# Editing a nanobody against a Halobellus DUF7344 protein

The target is a DUF7344 domain-containing protein from Halobellus.

Target sequence: MVYSRNGADSSAERREDSEQLADDQLYQALASRTRRRLLFFLLDEKESTVETVATVLAGWNADETGSMSTAADRDKILLELSHNHLPRLEEAGLLSYDRQGGDLRIERLDPLLAALVSKSVDSERMPES

Starting nanobody, numbered sequentially along the chain: QVQLAETGGGLVQPGGARTLSCAASESISNILLRGWYRQAPGKPRELVAEILIFGDTNYGDSLKGRFTISRDNAANTVNLQMNNLAPEDTALYYCNAYRLKSLRVDEYWGQGTQVTVSS

Co-folded model of the target and the binder:
Amino acid sequence: MVYSRNGADSSAERREDSEQLADDQLYQALASRTRRRLLFFLLDEKESTVETVATVLAGWNADETGSMSTAADRDKILLELSHNHLPRLEEAGLLSYDRQGGDLRIERLDPLLAALVSKSVDSERMPES
Amino acid sequence: QVQLAETGGGLVQPGGARTLSCAASESISNILLRGWYRQAPGKPRELVAEILIFGDTNYGDSLKGRFTISRDNAANTVNLQMNNLAPEDTALYYCNAYRLKSLRVDEYWGQGTQVTVSS
């Protein structure tokens, strides 16, 4: 079956496809619990480092399991951040990641998107101290 | 334009149960959150329950345990099961949704469905 669309719709279709791709990338970047926790931390801090984020996330995991965070736990998270999470977040436009220095800076997020990230983390009962 | 429609309201006896359902008028992608709010006469609108597309749920204070939010993927709806209803639960119940489109988050509200618990 052949869809026929007049030329007036061509640029709107291309714009819609590009916007859909960007929406899909952002949606998938938000699908990871680890990435939402990372974003929540950076929404408050604005800037940090990969090592600091790895330490924070390792502490979160340890608190959930009732265990102590180890250097091995943090090193595993650091690798996951460097090879998976940070590239995805940067590709989605949510942060800037300087691989040489390990510096992270959050980009300005839509206020409702930031609220959604906060709601997600709050439902997990984040520790106060 | 997306429209949300609530169903399942009506009159119910104290101690009774009700399931509210919320459907969208058209298929929409990238729904980030769906929720239920309520507003009793003379009171502000308050959160009842919400569910994120990632499965996490939040409830208004003192409602968890009596009220349960869930998704029905086959019916493409979000449902609110309300148990052990009391006159204090009498309110207009609204559903809402957040959608990601064009890197922005849009918010949608239904017209509401009345739940009345006889006193």

All structures here are modelled, and every effect on binding is a computed judgment of the interface, not a measurement.

## Contacts from the three CDR loops

The first mutant combines Asn30Ser, Asp56Glu and Leu103Tyr. In the starting design, our initial reference, Asn30 (CDR1) rests on the target's Tyr27. Asp56 (CDR2) forms a salt bridge with target Arg36 and a hydrogen bond with Ser120, while Leu103 (CDR3) lies against target Ala22 and Leu26. The result is a large predicted loss. No reliable binding pose emerges, so the cause remains open.

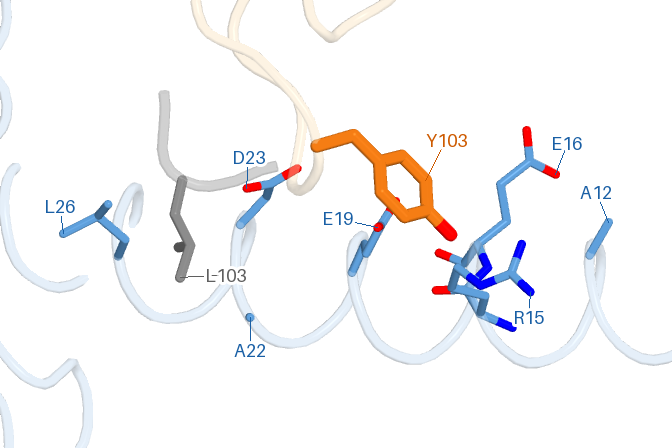
Leu103Tyr overlaid on the earlier pose near target Ala22, Asp23 and Leu26, with the old side chain gray, the new one orange and target residues blue. The close-ups each come from a single predicted structure, whose polar contacts are dashed; the text counts only contacts that most of the models share.

Next come Ile28Val, Lys101Ser, Leu103Arg and Asp106Phe. Besides its nonpolar contacts, Leu103 makes a backbone hydrogen bond to target Asp23, which Lys101 only grazes. Ile28 and Asp106 have no lasting contacts. This mutant is predicted to boost binding and becomes the reference. Arg103 keeps the backbone bond and also hydrogen-bonds to the backbone of target Ala22 and Ala92. Arginine's long reach and affinity for carbonyl oxygens may explain the gain, though it is not tested alone.

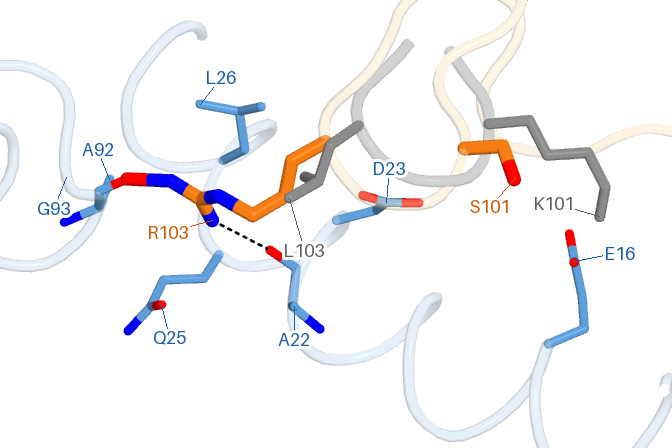
Leu103Arg and Lys101Ser near target Ala22, Asp23 and Ala92.

Another mutant carries Phe54Tyr, Tyr98Ser, Ser101Ala and Arg103Pro. Phe54 sits against the target's Leu30, Ala31 and Arg36, and Tyr98 against its Leu112, while Ser101 and Arg103 make the contacts just described. The edits are predicted to destabilize the complex severely, leaving its geometry uncertain. Proline cannot donate hydrogen bonds as arginine does, and serine offers leucine little surface, so either could contribute.

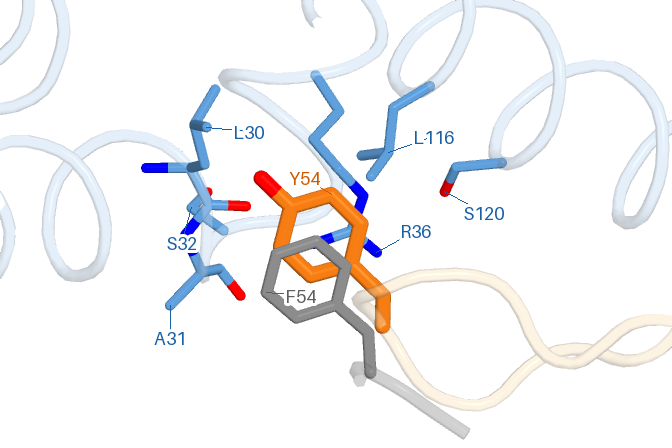
Phe54Tyr overlaid on the earlier pose beside target Leu30, Ala31 and Arg36.

Phe54Trp and Tyr98Asn revisit those aromatic sites, together with Arg104Thr and Val105Asp. Arg104 pairs with target Asp110, and Val105 nestles against target Asp110, Leu112 and Leu113. A large predicted loss follows, without a dependable pose. Asp105 is a plausible cause, since it would put a negative charge among leucines and beside another acid.

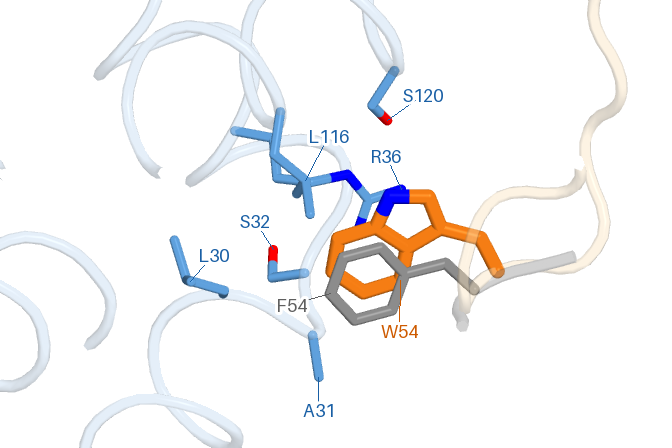
Phe54Trp overlaid on the earlier pose near target Leu30, Ala31 and Arg36.

Asn30Ser now appears with Ile53Pro. In this reference, Asn30 just brushes the target's Gln20 and Asp23, and Ile53 leans on its Tyr27. The pair is predicted to diminish binding sharply, and the nanobody cannot be placed with confidence. Proline may distort CDR2, although Asn30Ser, shared with the first mutant, is also a suspect.

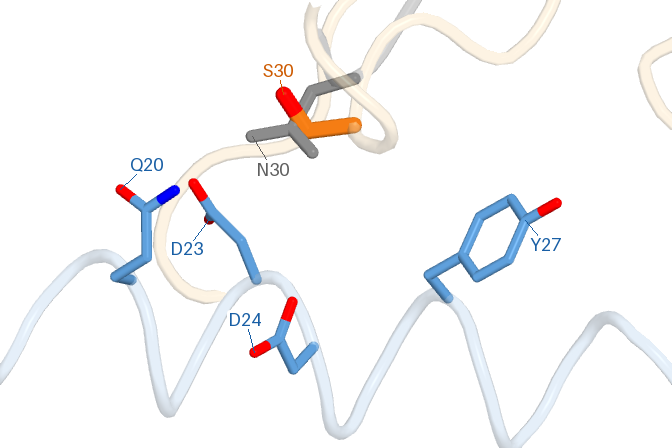
Asn30Ser near target Gln20, Asp23 and Tyr27.

## CDR2 and the target's Arg36

The next edits are Leu52Trp, Phe54Asp and Ser102Leu. Leu52 touches target Ser120, Phe54 lies by target Leu30, Ala31 and Arg36, and Ser102 hydrogen-bonds to target Glu19 and, through the backbone, Asp23. Together they give a predicted gain and are carried forward.

In a shifted pose, Trp52 spans the target's Arg36, Leu116 and Ser120. Asp54 forms a salt bridge with target Arg36 and a hydrogen bond to the backbone of Arg33, while Leu102 meets target Gly93. A broad ring and an acid beside arginine probably outweigh the losses, which include the salt bridge from binder Glu50 to target Lys119.

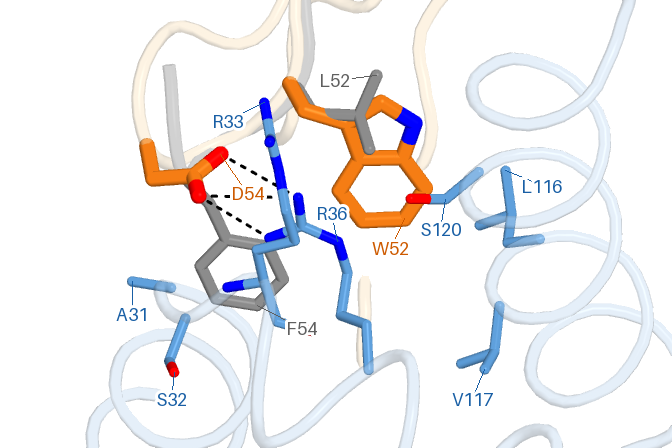
Phe54Asp and Leu52Trp near target Arg33, Arg36, Leu116 and Ser120, with the earlier binder overlaid on the new pose.

Asp56Pro, Tyr98Pro, Leu100Pro and Leu102Phe are tried together. Asp56 now pairs with both Arg33 and Arg36 of the target. Tyr98, Leu100 and Leu102 touch its Leu116, Tyr27 and Gly93, respectively. The predicted loss is large, and no convincing pose is found. The prolines remove contacting side chains and probably strain the backbone too.

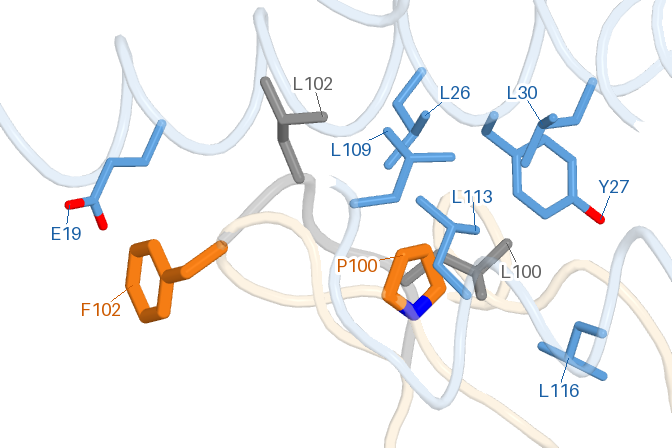
Leu102Phe and Leu100Pro overlaid on the earlier pose near target Glu19, Leu26 and Tyr27.

Asp56Glu and Val105Phe enlarge the acid facing those arginines and the residue lying on target Asp110, Leu112 and Leu113. This mutant is predicted to destabilize the complex greatly. Yet Glu56 keeps its salt bridges, and Phe105 even extends to target Leu116, so the contacts do not explain the result. Crowding by the ring is possible, but Asp56Glu also featured in the first mutant.

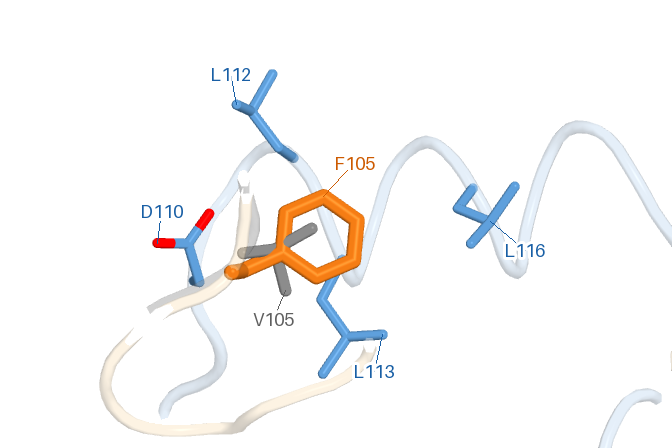
Val105Phe beside target Asp110, Leu112, Leu113 and Leu116.

## CDR3 along the target's Glu19 and Asp23

Leu100Met and Ser101Leu alter neighbors: Leu100 rests on target Tyr27, and Ser101 now hydrogen-bonds to target Asp23. The outcome is a predicted loss. The pose moves, with Met100 touching target Leu26 and Tyr27, and Leu101 meeting target Arg15. Giving up a polar partner for Asp23 may cost more than the new contacts return.

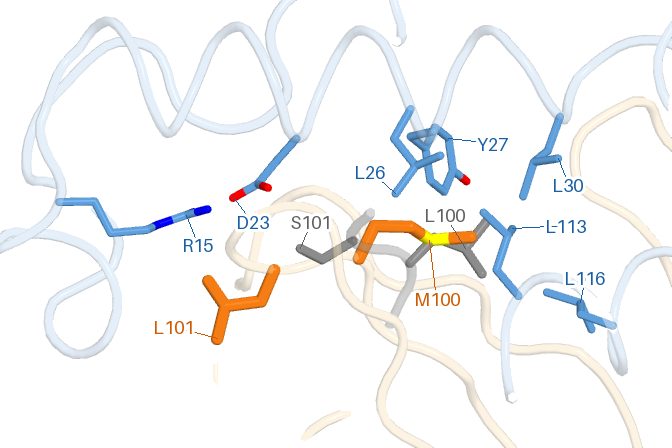
Leu100Met and Ser101Leu near target Arg15, Asp23, Leu26 and Tyr27.

Ser101Arg replaces that same hydrogen-bonding serine, accompanied by Arg104Leu at a position now only skimming target Asp110. The pair is predicted to stabilize the complex and becomes the reference. Arg101 forms salt bridges with target Glu19 and Asp23, while Leu104 remains marginal, and binder Glu50 regains target Lys119. Matching a positive charge to this acidic stretch of helix is the likeliest benefit.

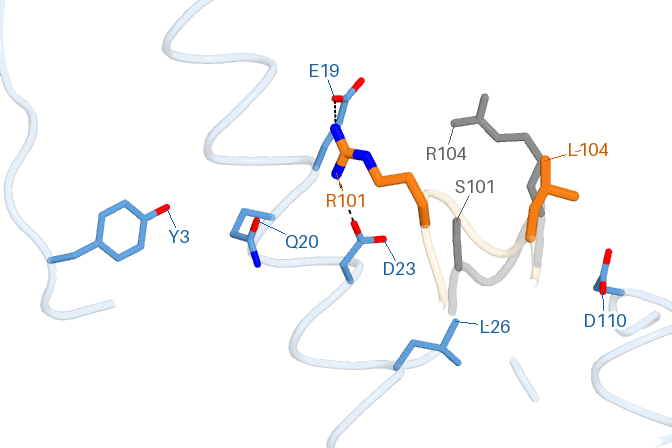
Ser101Arg and Arg104Leu near target Glu19, Asp23 and Asp110.

Asn58Asp is then paired with Arg101Ser, which reverts that arginine. Asn58, in CDR2, hydrogen-bonds to target Ser120 and touches Ser123. Predicted binding falls steeply. Asp58 keeps only the Ser123 contact, and Ser101 hardly reaches target Asp23. The lost salt bridges probably matter, and an added acid near the target's Glu124 may compound the loss.

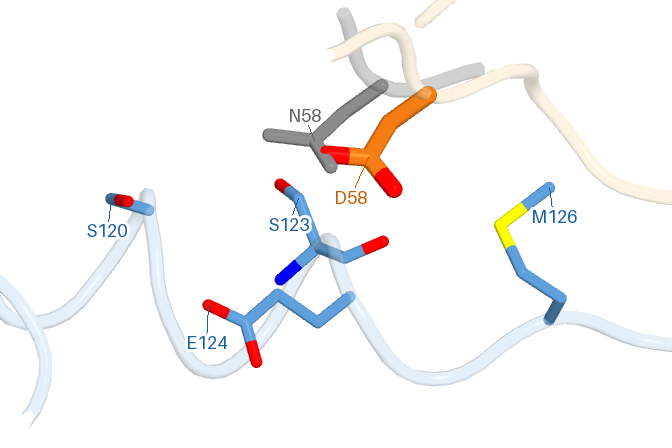
Asn58Asp near target Ser120, Ser123 and Glu124.

## CDR3 and the target's leucine patch

The following mutant joins Arg101Ser to Val105Ala, changing the partner of target Glu19 and Asp23 and the valine on target Asp110, Leu112 and Leu113. It is predicted to diminish binding. Ala105 still touches both leucines and makes a backbone hydrogen bond to Asp110, whereas Ser101 again has little contact. The missing arginine looks the likelier cause.

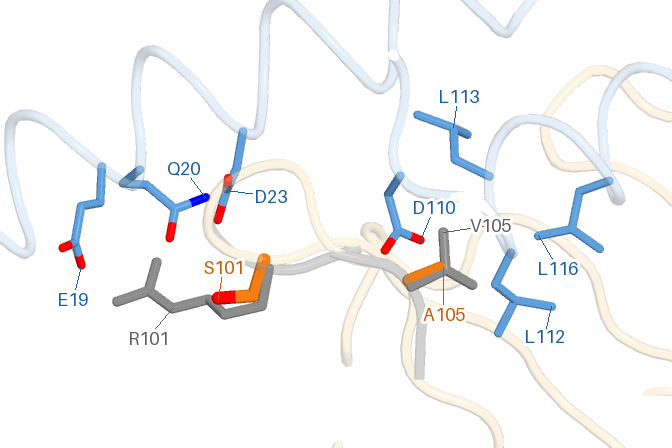
Val105Ala and Arg101Ser near target Glu19, Asp23, Asp110, Leu112 and Leu113.

Ile31Met and Val105Ala come next. Ile31, in CDR1, only grazes target Tyr27, and Val105 sits on the same leucine patch. This time there is a predicted gain, and both edits are kept. Met31 stays peripheral, Ala105 behaves as before, and binder Leu104 settles against target Asp110. A smaller residue may let CDR3 sit closer. The contrast with the previous mutant supports the value of Arg101, although Met31 could also contribute.

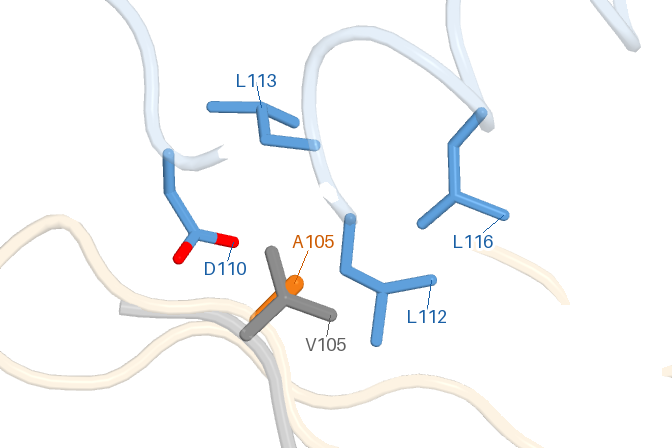
Val105Ala beside target Asp110, Leu112 and Leu113.

## Around the target's Leu26 and Tyr27

Asp54Tyr, Arg99Thr, Leu100His and Leu104Val form the next mutant. Asp54 pairs with target Arg36, Arg99 lightly touches target Tyr27, Leu100 lies on target Leu26 and Tyr27, and Leu104 meets target Asp110. These edits are predicted to diminish binding greatly, and no clear pose results. Removing a salt bridge and making a nonpolar contact more polar could both be responsible.

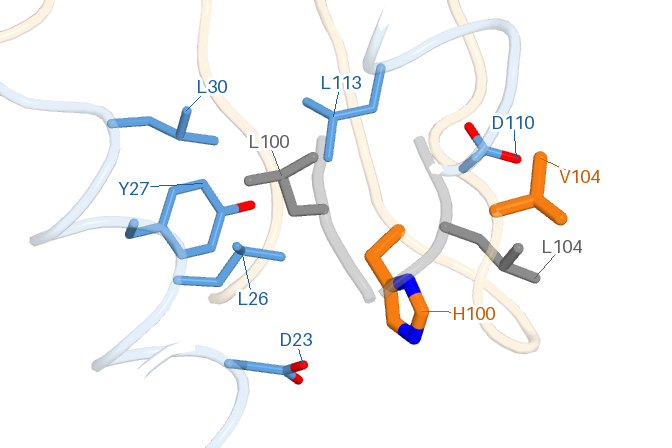
Leu100His and Leu104Val overlaid on the earlier pose near target Leu26, Tyr27 and Asp110.

Tyr59Asn and Leu100Ser change a residue with only a glancing contact to target Met126, along with the leucine on target Leu26 and Tyr27. The prediction is a large loss, with the binding geometry unresolved. Serine is probably too small and polar to stand in for leucine, though Tyr59 may also support the nanobody's fold.

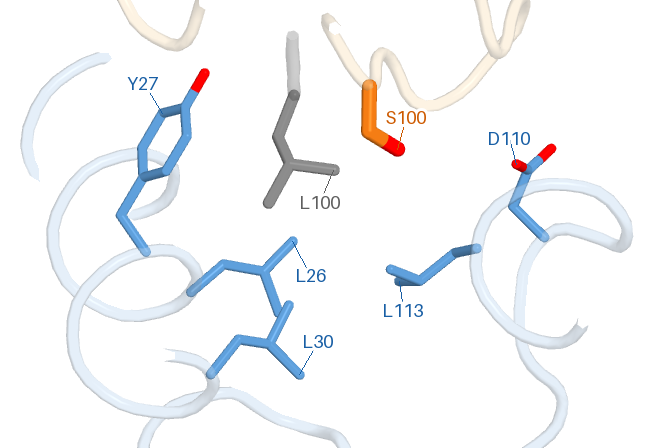
Leu100Ser overlaid on the earlier pose near target Leu26, Tyr27 and Leu30.

## What this target wants

The best design overall is the reference reached with Ile31Met and Val105Ala. It is predicted to bind far better than the start, with a confidently modelled interface.

Final sequence: QVQLAETGGGLVQPGGARTLSCAASESVSNMLLRGWYRQAPGKPRELVAEIWIDGDTNYGDSLKGRFTISRDNAANTVNLQMNNLAPEDTALYYCNAYRLRLRLAFEYWGQGTQVTVSS

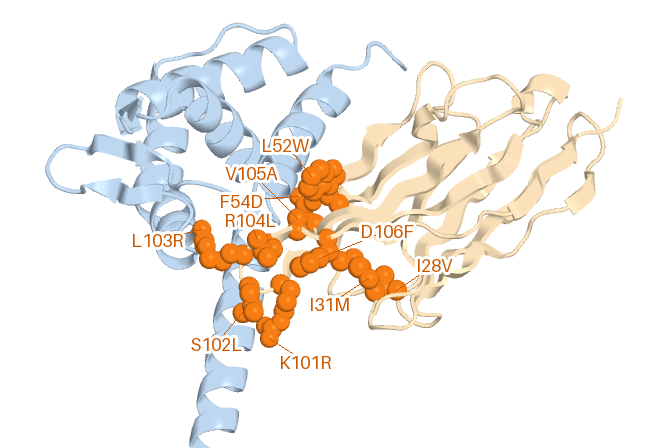
The final complex, with the target pale blue, the binder pale orange and side chains that differ from the start as orange spheres.

The predictions favor matching charges to the target's polar patches. In CDR2, Asp54 and Asp56 face the region around target Arg33 and Arg36, and Glu50 pairs with target Lys119. In CDR3, Arg101 serves target Glu19 and Asp23, while Arg103 hydrogen-bonds to the target backbone at Ala92 and Gly93.

Elsewhere they favor nonpolar side chains of suitable size: a broad Trp52 against target Arg36, Leu116 and Ser120, Ile53 and Leu100 on target Tyr27, and Tyr98 and a small Ala105 on the leucines around target Leu112.

They disfavor mutants with prolines in the contacting loops, polar replacements at binder positions 98 and 100, an acid at 58, an acid or bulky ring at 105, or the loss of Arg101. Even the mild edits Asn30Ser and Asp56Glu appear only in large predicted losses. Every mutant combines edits, so these preferences are inferences rather than isolated effects.